Engineer: The site on this C-type lysozyme inhibitor domain-containing protein from Catellatospora is mostly beta strand, with acidic, basic and aromatic side chains close together. How does an antibody Fv satisfy such mixed chemistry?

The target sequence, possibly a single domain, is MPTTEPVIADRLMLVSMLTVGDYAIELSETVMVRPGQRHWVEGSTFYVQSPDGRTRAVDGSAYPICRR

The starting Fv is VH: QVQLQESGPGLVKPSETLSLTCTVSGFSISSGYWSWIRQPPGKGLEWIGYILNSRTINFHSPLKSRVTISVDTSKNQFSLKLSSVTAADTAVYYCAKADKVVKRRLSLLLKIAYWGQGTLVTVSS VL: DIQMTQSPSSLSASVGDRVTITCRASENIGGALAWYQQKQGKAPKLLLYAADKLADGVPSRFSGSGSGTDYTLTISSLQPEDFATYFCQHFYETPYTFGQGTKLEIK

Computed backbone of the complex, before any changes:
Amino acid sequence: MPTTEPVIADRLMLVSMLTVGDYAIELSETVMVRPGQRHWVEGSTFYVQSPDGRTRAVDGSAYPICRR
Amino acid sequence: QVQLQESGPGLVKPSETLSLTCTVSGFSISSGYWSWIRQPPGKGLEWIGYILNSRTINFHSPLKSRVTISVDTSKNQFSLKLSSVTAADTAVYYCAKADKVVKRRLSLLLKIAYWGQGTLVTVSS
Amino acid sequence: DIQMTQSPSSLSASVGDRVTITCRASENIGGALAWYQQKQGKAPKLLLYAADKLADGVPSRFSGSGSGTDYTLTISSLQPEDFATYFCQHFYETPYTFGQGTKLEIK
């Protein structure tokens, strides 16, 4: 399963689905990512981390992408 | 079966660095959630942090500025370093493996099913 | 940080009693909660996870319930081997804090 490098959000984001390599990952809930938070994917799990280190993990379902 | 074993000095002087290693057998450390938890004698459990795979370090605790968790994949080990220790850091230290709960559609659900036996570290001059 | 408050801090009970221990989170943890049993001198042992799921090898007299901020561990008919300290732990966001523990004593 793919892993992404952490990225610091520069804007408010609402994330419910994302693409990593040849997979689409549908999150189990919509996750709000605020400016300054780090976020990344490990396997099918989406992580959001505040500057103070508090980290939330949200599970997802990964699907192979059939078209681009 | 997955087994975890803590090792390291049982006595550490104040202001020095506490250093512990957890040796894992029965599972590759390159995947999974590897945690450190401590328990002062006669007191409750305190989660120190975890490392997710060998590539990512995630920990959050009151100790964060003093804590380093690292992985040695060639030895199948992960380690804890706690700097600038005081008597308050005297505790039994556990290493543990957290497993992902696969059947849930909510937030990521973890469980800590595999614990080391624990090792007492005393901070004393 | 999310604080976990257990009640009671200790209790005495007799073999055969029904025992309930509660755990309250300072904010909604969405069922991301585990329960552990710890006997003196031993590592904690997982009893329940995801609030109500029984861990492998744990007797069915143990059960869990709850949602949001309020969770309970129930032992339906207390056995001699159940006298121990019990901890809850959340996994909603780090730090994954534990409750302060509940000591269950024989009486």

Analyst: It begins with its heavy-chain loops against the target's Glu42, Thr45, Tyr47 and Asp59, and its third light-chain loop along the stretch from Gly53 to Arg56. All structures and binding changes here are computed predictions, not observations. Numbering runs sequentially along each chain. H: and L: mark the antibody's heavy and light chains, and residues without a prefix are the target's.

Engineer: Does H:Arg55Lys + H:Leu106Met weaken binding?

Analyst: No, predicted binding looks unaffected, and the starting design stays. H:Arg55 only grazes Thr3, and H:Leu106 hydrogen-bonds to Ser28 through its backbone, which methionine shares. That may explain the tolerance, though the variant's placement is uncertain.

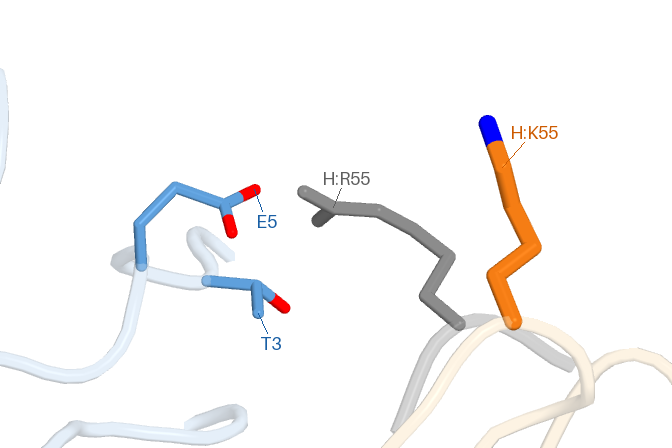
H:Arg55Lys is overlaid on the earlier pose near Thr3 and Glu5, with the old side chain gray, the new one orange and target residues blue. Dashes in these pictures mark polar contacts in a single prediction; the text goes by what most predictions agree on, which may be fewer bonds.

Engineer: How does H:Lys100Arg + L:Tyr92Trp + L:Glu93Tyr compare with the best design so far?

Analyst: It falls short in predicted affinity. H:Lys100 bonds to Thr45 and forms a salt bridge with Asp59, L:Tyr92 hydrogen-bonds to Arg56, and L:Glu93 pairs with Arg54. All become bulkier, and the last loses its charge. Without a reliable structure, I cannot apportion the loss.

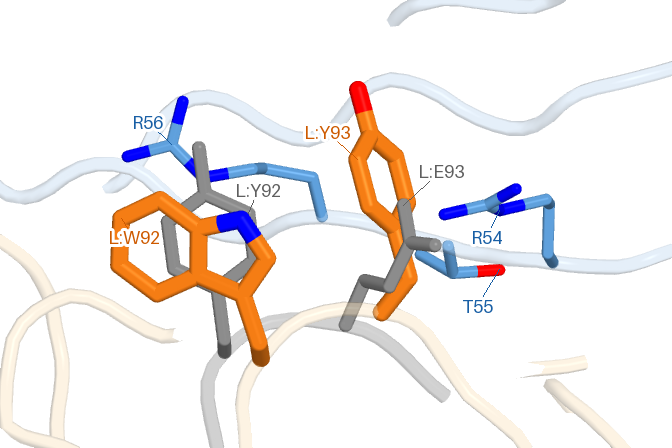
L:Glu93Tyr and L:Tyr92Trp are shown with Arg54, Thr55 and Arg56.

Engineer: Give a verdict on H:Tyr33Ser + H:Asn53Asp + L:Tyr92Phe: tighter, looser or the same?

Analyst: Looser, by prediction, with the geometry unresolved. Serine probably cannot reach Tyr47 as H:Tyr33 does. Aspartate puts a negative charge where H:Asn53 hydrogen-bonds to acidic Glu42, and phenylalanine lacks the hydroxyl that L:Tyr92 can offer Arg56. Any of these could contribute.

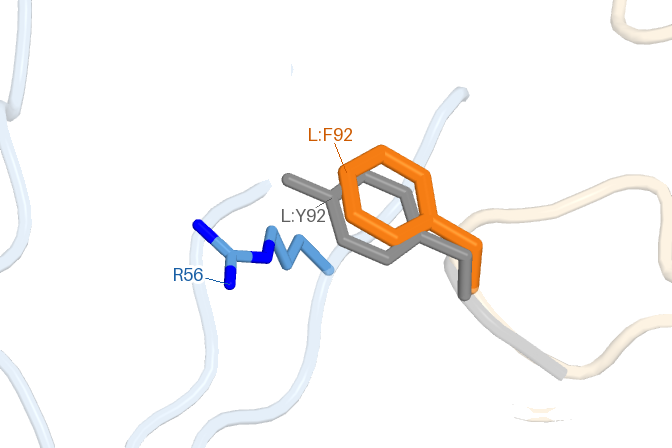
L:Tyr92Phe is overlaid on the earlier pose beside Arg56.

Engineer: Does H:Ser107Val weaken binding?

Analyst: Yes, it is predicted to. H:Ser107 hydrogen-bonds to Arg56. Valine has no hydroxyl and branches right next to the backbone, so it may crowd this spot, although its own contacts cannot be established.

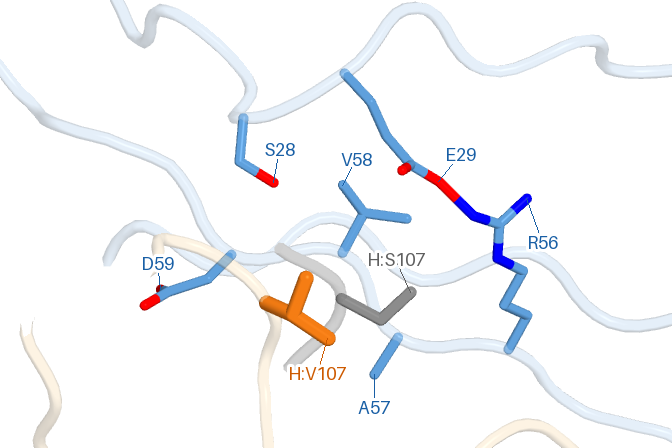
H:Ser107Val is shown with Ser28, Glu29 and the stretch from Arg56 to Asp59.

Engineer: Where does L:Glu93Asp + L:Pro95Arg stand against the best design so far?

Analyst: Below it in computed affinity. Aspartate keeps the charge of L:Glu93 but has less reach toward Arg54 and less surface to rest on Arg56. Replacing L:Pro95, which skims Arg54, may relax the loop and bring like charges together. No dependable pose tests either idea.

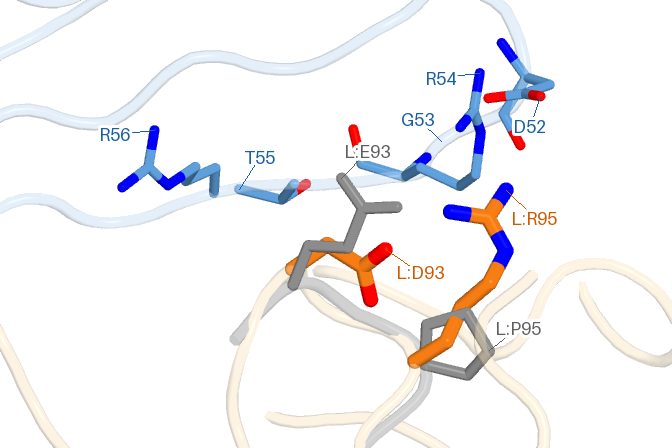
L:Glu93Asp and L:Pro95Arg are overlaid on the earlier pose along the stretch from Asp52 to Arg56.

Engineer: Tighter, looser or the same for H:Asn53Arg + H:Arg104Asp + L:Thr94Leu?

Analyst: Predicted looser, and the model cannot place it with confidence. H:Asn53 already fits against Glu42, so arginine may be too long despite its suitable charge. H:Arg104 lies by Asp59, which could repel an aspartate. L:Thr94 hydrogen-bonds to the backbone of Gly53 and Thr55, and leucine's side chain cannot make such bonds.

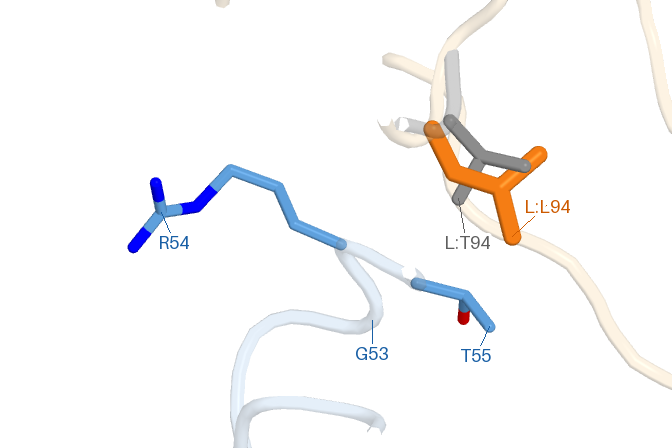
L:Thr94Leu is overlaid on the earlier pose by Gly53, Arg54 and Thr55.

Engineer: Is binding weaker with H:Leu108Phe?

Analyst: No, it is predicted to be stronger, and this becomes the best design so far. H:Leu108, in the third heavy-chain loop, rests on Thr45 and Ala57. Phenylalanine keeps that packing and extends it to Asp59, so the flat ring seems to cover the strand surface better. The gain comes despite losing the backbone bond to Ala57, the H:Ser107 bond to Arg56 and the packing of L:Glu93 on Arg56.

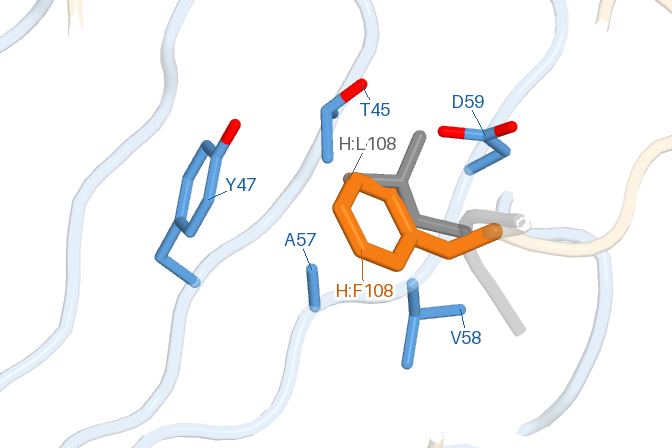
H:Leu108Phe is shown with Thr45, Tyr47, Ala57, Val58 and Asp59.

Engineer: How does H:Leu52Lys + H:Arg55Lys + L:Phe91Leu compare with that design?

Analyst: Its predicted affinity matches closely, so the edits are not kept. H:Lys52 trades leucine's packing against Glu42 and Tyr47 for a hydrogen bond to Tyr47. H:Arg55, by now salt-bridged to Glu42 and resting on Thr3, loses both as lysine. L:91 makes no lasting contact either way. Elsewhere L:Glu93 regains Arg56 and H:His60 leaves Asp52, so gains and losses may cancel.

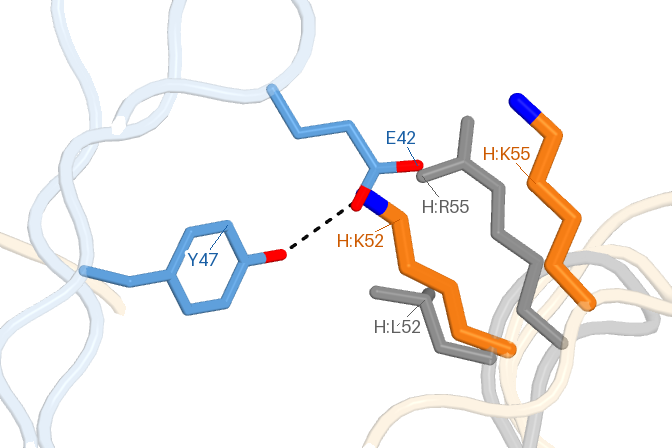
H:Leu52Lys and H:Arg55Lys are shown by Glu42 and Tyr47, with the old binder overlaid on the new pose.

Engineer: Your verdict on H:Leu52Tyr + H:Ile57Leu + H:Asn58His?

Analyst: Much looser, in the prediction. All lie in the second heavy-chain loop. H:Ile57 has no persistent contact, and H:Asn58 only brushes Gln49 and Thr55. A rigid tyrosine may not fit where H:Leu52 meets Glu42 and Tyr47, but the variant's structure is too uncertain to tell.

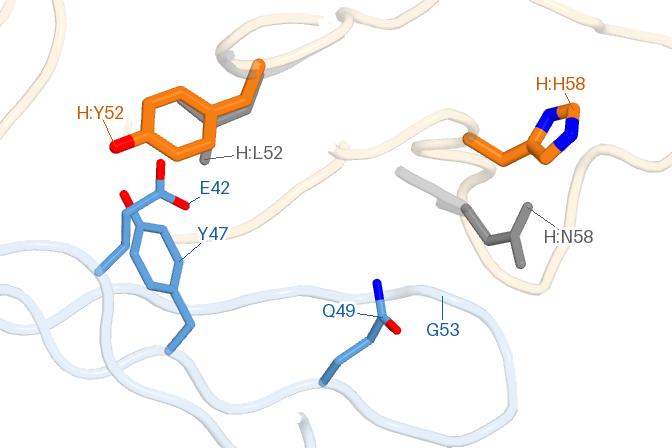
H:Leu52Tyr and H:Asn58His are overlaid on the earlier pose near Glu42, Tyr47, Gln49 and Gly53.

Engineer: Does H:Leu52Lys + H:Lys100His + L:Gly31Tyr weaken binding?

Analyst: No, it strengthens predicted binding, and all three are carried forward. This time H:Lys52 forms a salt bridge with Glu42, answering an acid that leucine only leaned on. H:His100 hydrogen-bonds to Asp59, replacing lysine's salt bridge there and its bond to Thr45. L:Tyr31 makes no lasting contact, and H:His60 leaves Asp52. The new charge pair is a plausible contributor, but nothing isolates it.

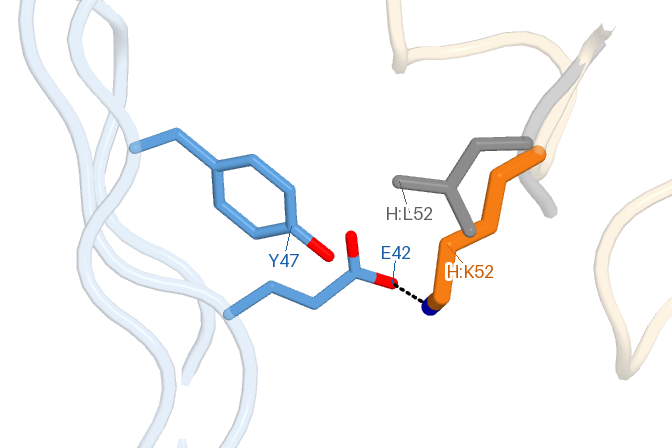
H:Leu52Lys is shown with Glu42 and Tyr47.

Engineer: How does H:Tyr33Arg compare with the best design so far?

Analyst: It falls far short in predicted affinity. H:Tyr33, in the first heavy-chain loop, hydrogen-bonds to Tyr47. Arginine can donate hydrogen bonds too, but it is flexible and charged, and no trustworthy pose emerges. Since this edit comes alone, I infer that a ring holding its hydroxyl in place matters here.

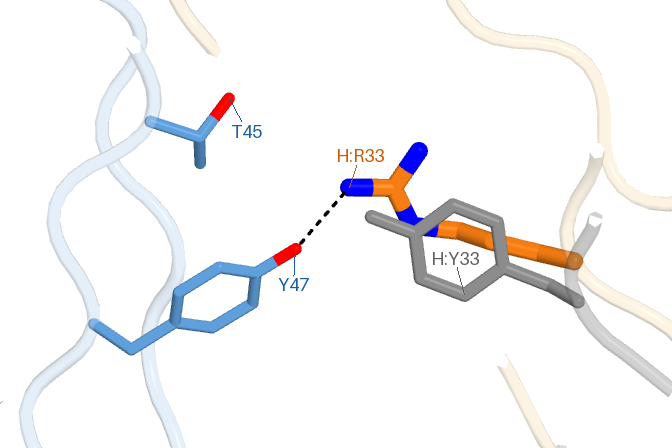
H:Tyr33Arg is shown with Thr45 and Tyr47.

Engineer: Tighter, looser or the same with H:Ile57Val + H:His100Tyr + L:Pro95Arg?

Analyst: Far looser, as computed, with no clear binding geometry. Tyrosine may overshoot the distance at which H:His100 bonds to Asp59. H:Ile57 has no regular target partner, while L:Pro95Arg again puts a positive charge near Arg54. Both variants carrying that edit score lower, but it never appears alone.

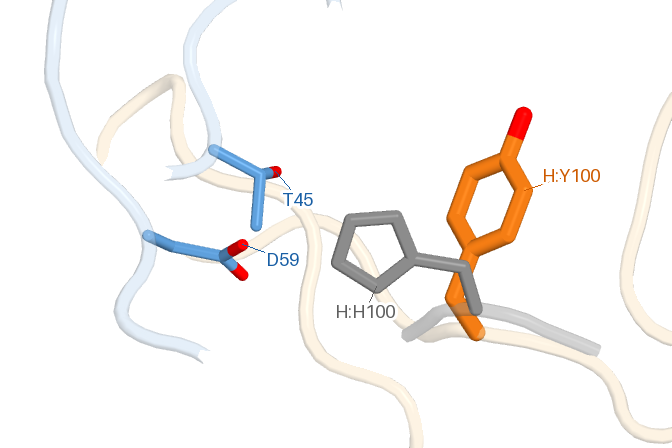
H:His100Tyr is overlaid on the earlier pose by Thr45 and Asp59.

Engineer: Does H:Arg55Lys + H:Lys103Arg + H:Leu109Gln weaken binding?

Analyst: No, the model predicts stronger binding, and this is now the best design so far. None of the replaced residues holds the target steadily at this stage. Afterward H:Lys55 grazes Thr3 and Glu42, H:Gln109 grazes Asp59, and H:Arg103 stays clear, while H:Lys64 loses a bond to the Asp52 backbone. These contacts do not explain the gain.

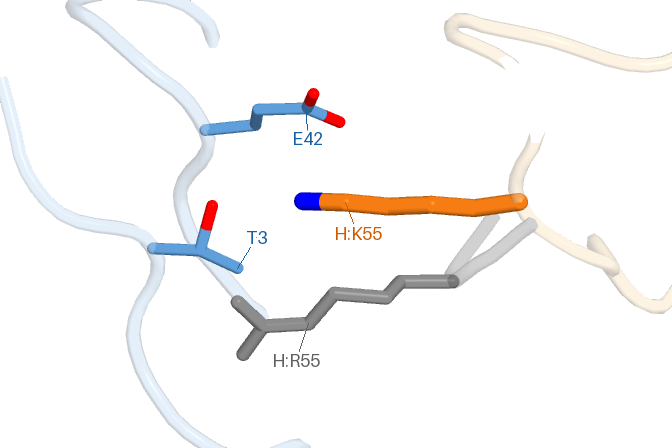
H:Arg55Lys is shown near Thr3 and Glu42, with the old binder overlaid on the new pose.

Engineer: How does H:Phe59Leu + H:Phe108Trp + L:Tyr92Phe measure up against it?

Analyst: Its predicted affinity is far lower, and its pose is unsettled. Tryptophan may outgrow the space H:Phe108 fills over Thr45, Ala57 and Asp59. L:Tyr92Phe again removes a hydroxyl beside Arg56, and H:Phe59Leu takes away a ring lying near Gln49, Gly53 and Thr55. Their effects cannot be separated.

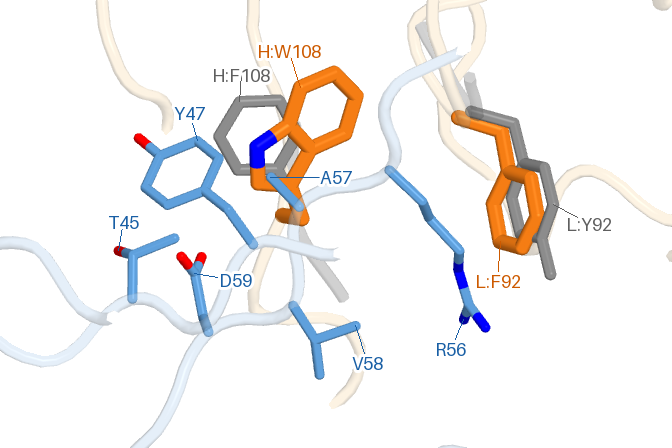
H:Phe108Trp and L:Tyr92Phe are overlaid on the earlier pose with Thr45, Tyr47 and the stretch from Arg56 to Asp59.

Engineer: Give a verdict on H:Val102Pro + H:Leu106Ala.

Analyst: Predicted tighter, so both are kept. H:Leu106 only skims Ser28 and Asp59, and neither new residue holds the target. Their neighbours close in, though: H:His100 now presses against Asp59, H:Arg103 against Ser28 and H:Ser107 against Glu29, while H:Phe108 lets go of Asp59. A stiffer proline and a smaller alanine may help the loop settle.

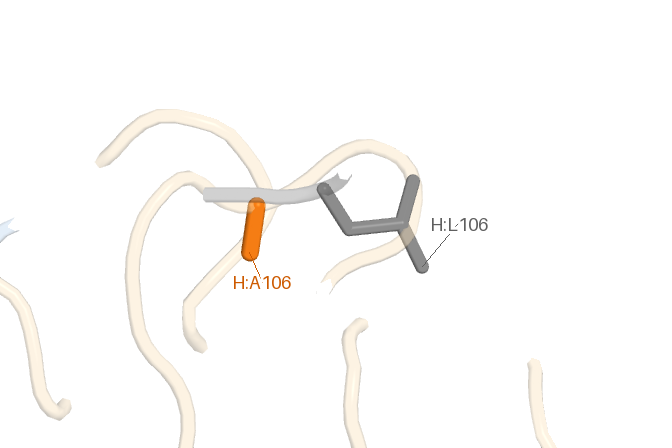
H:Leu106Ala is shown with the old binder overlaid on the new pose and no target residue near enough to draw.

Engineer: Is binding weaker with H:Tyr33Ser + H:Phe59Trp + H:Arg103Trp?

Analyst: Yes, much weaker by prediction. H:Phe59 now nestles against Trp40, Tyr47 and Thr55, and H:Arg103 against Ser28, so tryptophan could crowd either. Serine also removes the tyrosine that reaches Tyr47. The new contacts remain unknown.

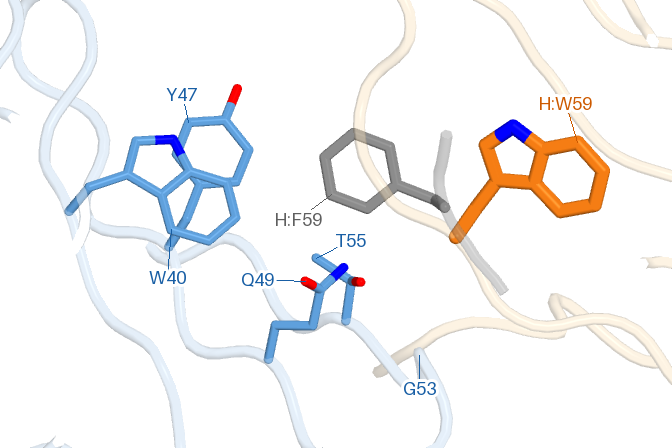
H:Phe59Trp is shown with Trp40, Tyr47, Gln49, Gly53 and Thr55.

Engineer: How does H:Arg103Thr + H:Ser107Lys + L:Glu93Trp compare with the best design so far?

Analyst: It is a close match in predicted affinity and is not adopted. H:Thr103 loses Ser28. H:Lys107 gives up serine's bond to Arg56, but keeps the backbone bond with Asp59 and lies against Ser28 and Glu29. L:Trp93 exchanges the Arg54 salt bridge for broad packing over Val48, Arg54, Thr55 and Arg56, and L:Thr94 settles onto Thr55. Added packing seems to offset the lost polar bonds.

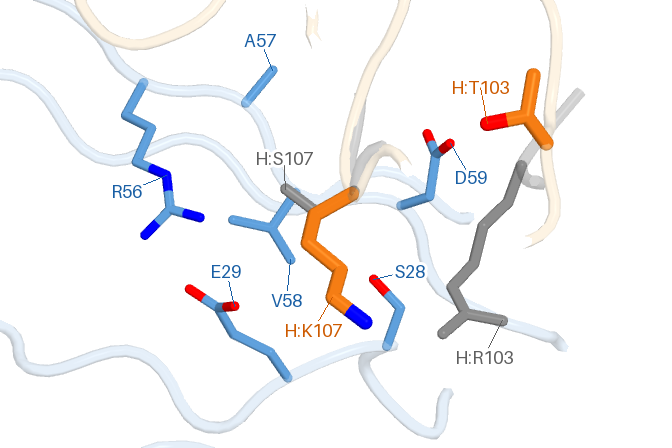
H:Ser107Lys and H:Arg103Thr are shown with Ser28, Glu29 and the stretch from Arg56 to Asp59.

Engineer: Tighter, looser or the same for H:Tyr33Arg + L:Phe91Leu?

Analyst: Much looser, in the model, which finds no convincing pose. L:Phe91 has no lasting target contact, and its leucine was tolerated in an earlier round. H:Tyr33Arg was costly alone, so losing the tyrosine that bonds to Tyr47 is the likelier cause.

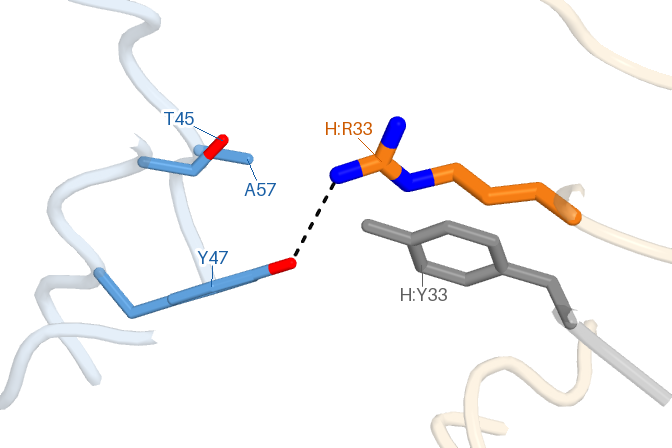
H:Tyr33Arg is shown with Thr45, Tyr47 and Ala57.

Engineer: Which design is best overall?

Analyst: The one carrying H:Leu52Lys + H:Arg55Lys + H:Lys100His + H:Val102Pro + H:Lys103Arg + H:Leu106Ala + H:Phe108 in place of leucine + H:Leu109Gln + L:Gly31Tyr. It is predicted to bind far better than the start, with a confidently modelled interface.

Its sequence is VH: QVQLQESGPGLVKPSETLSLTCTVSGFSISSGYWSWIRQPPGKGLEWIGYIKNSKTINFHSPLKSRVTISVDTSKNQFSLKLSSVTAADTAVYYCAKADHVPRRRASFQLKIAYWGQGTLVTVSS VL: DIQMTQSPSSLSASVGDRVTITCRASENIGYALAWYQQKQGKAPKLLLYAADKLADGVPSRFSGSGSGTDYTLTISSLQPEDFATYFCQHFYETPYTFGQGTKLEIK

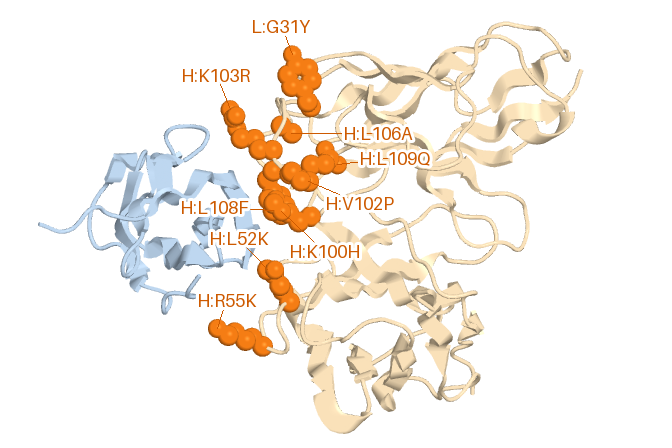
The final complex has the target in pale blue, the binder in pale orange and the side chains that differ from the start as orange spheres.

Engineer: What does this target want from a binder?

Analyst: The predictions favor aromatic rings on the strand surface: tyrosine at H:33 bonding to Tyr47, phenylalanine at H:108 over Thr45 and Ala57, and phenylalanine at H:59 against Trp40, Tyr47 and Thr55. Only the first two are supported by lone edits.

Around those rings, they favor hydrogen-bond donors for the acids, with H:Lys52 and H:Asn53 at Glu42 and H:His100 at Asp59. On the basic side, L:Tyr92 meets Arg56, L:Glu93 pairs with Arg54, and L:Thr94 bonds to the Thr55 backbone. Broad tryptophan packing at L:93 also appears tolerable. H:107 bonds with Asp59 through its backbone and seems to accept unbranched serine or lysine. Proline at H:102 with alanine at H:106 may help shape that loop.

They argue against replacing H:Tyr33 or putting valine at H:107. More tentatively, because these edits come in groups, they disfavor larger rings at H:52, H:59, H:100 and H:108, removing the L:Tyr92 hydroxyl, and arginine at L:95.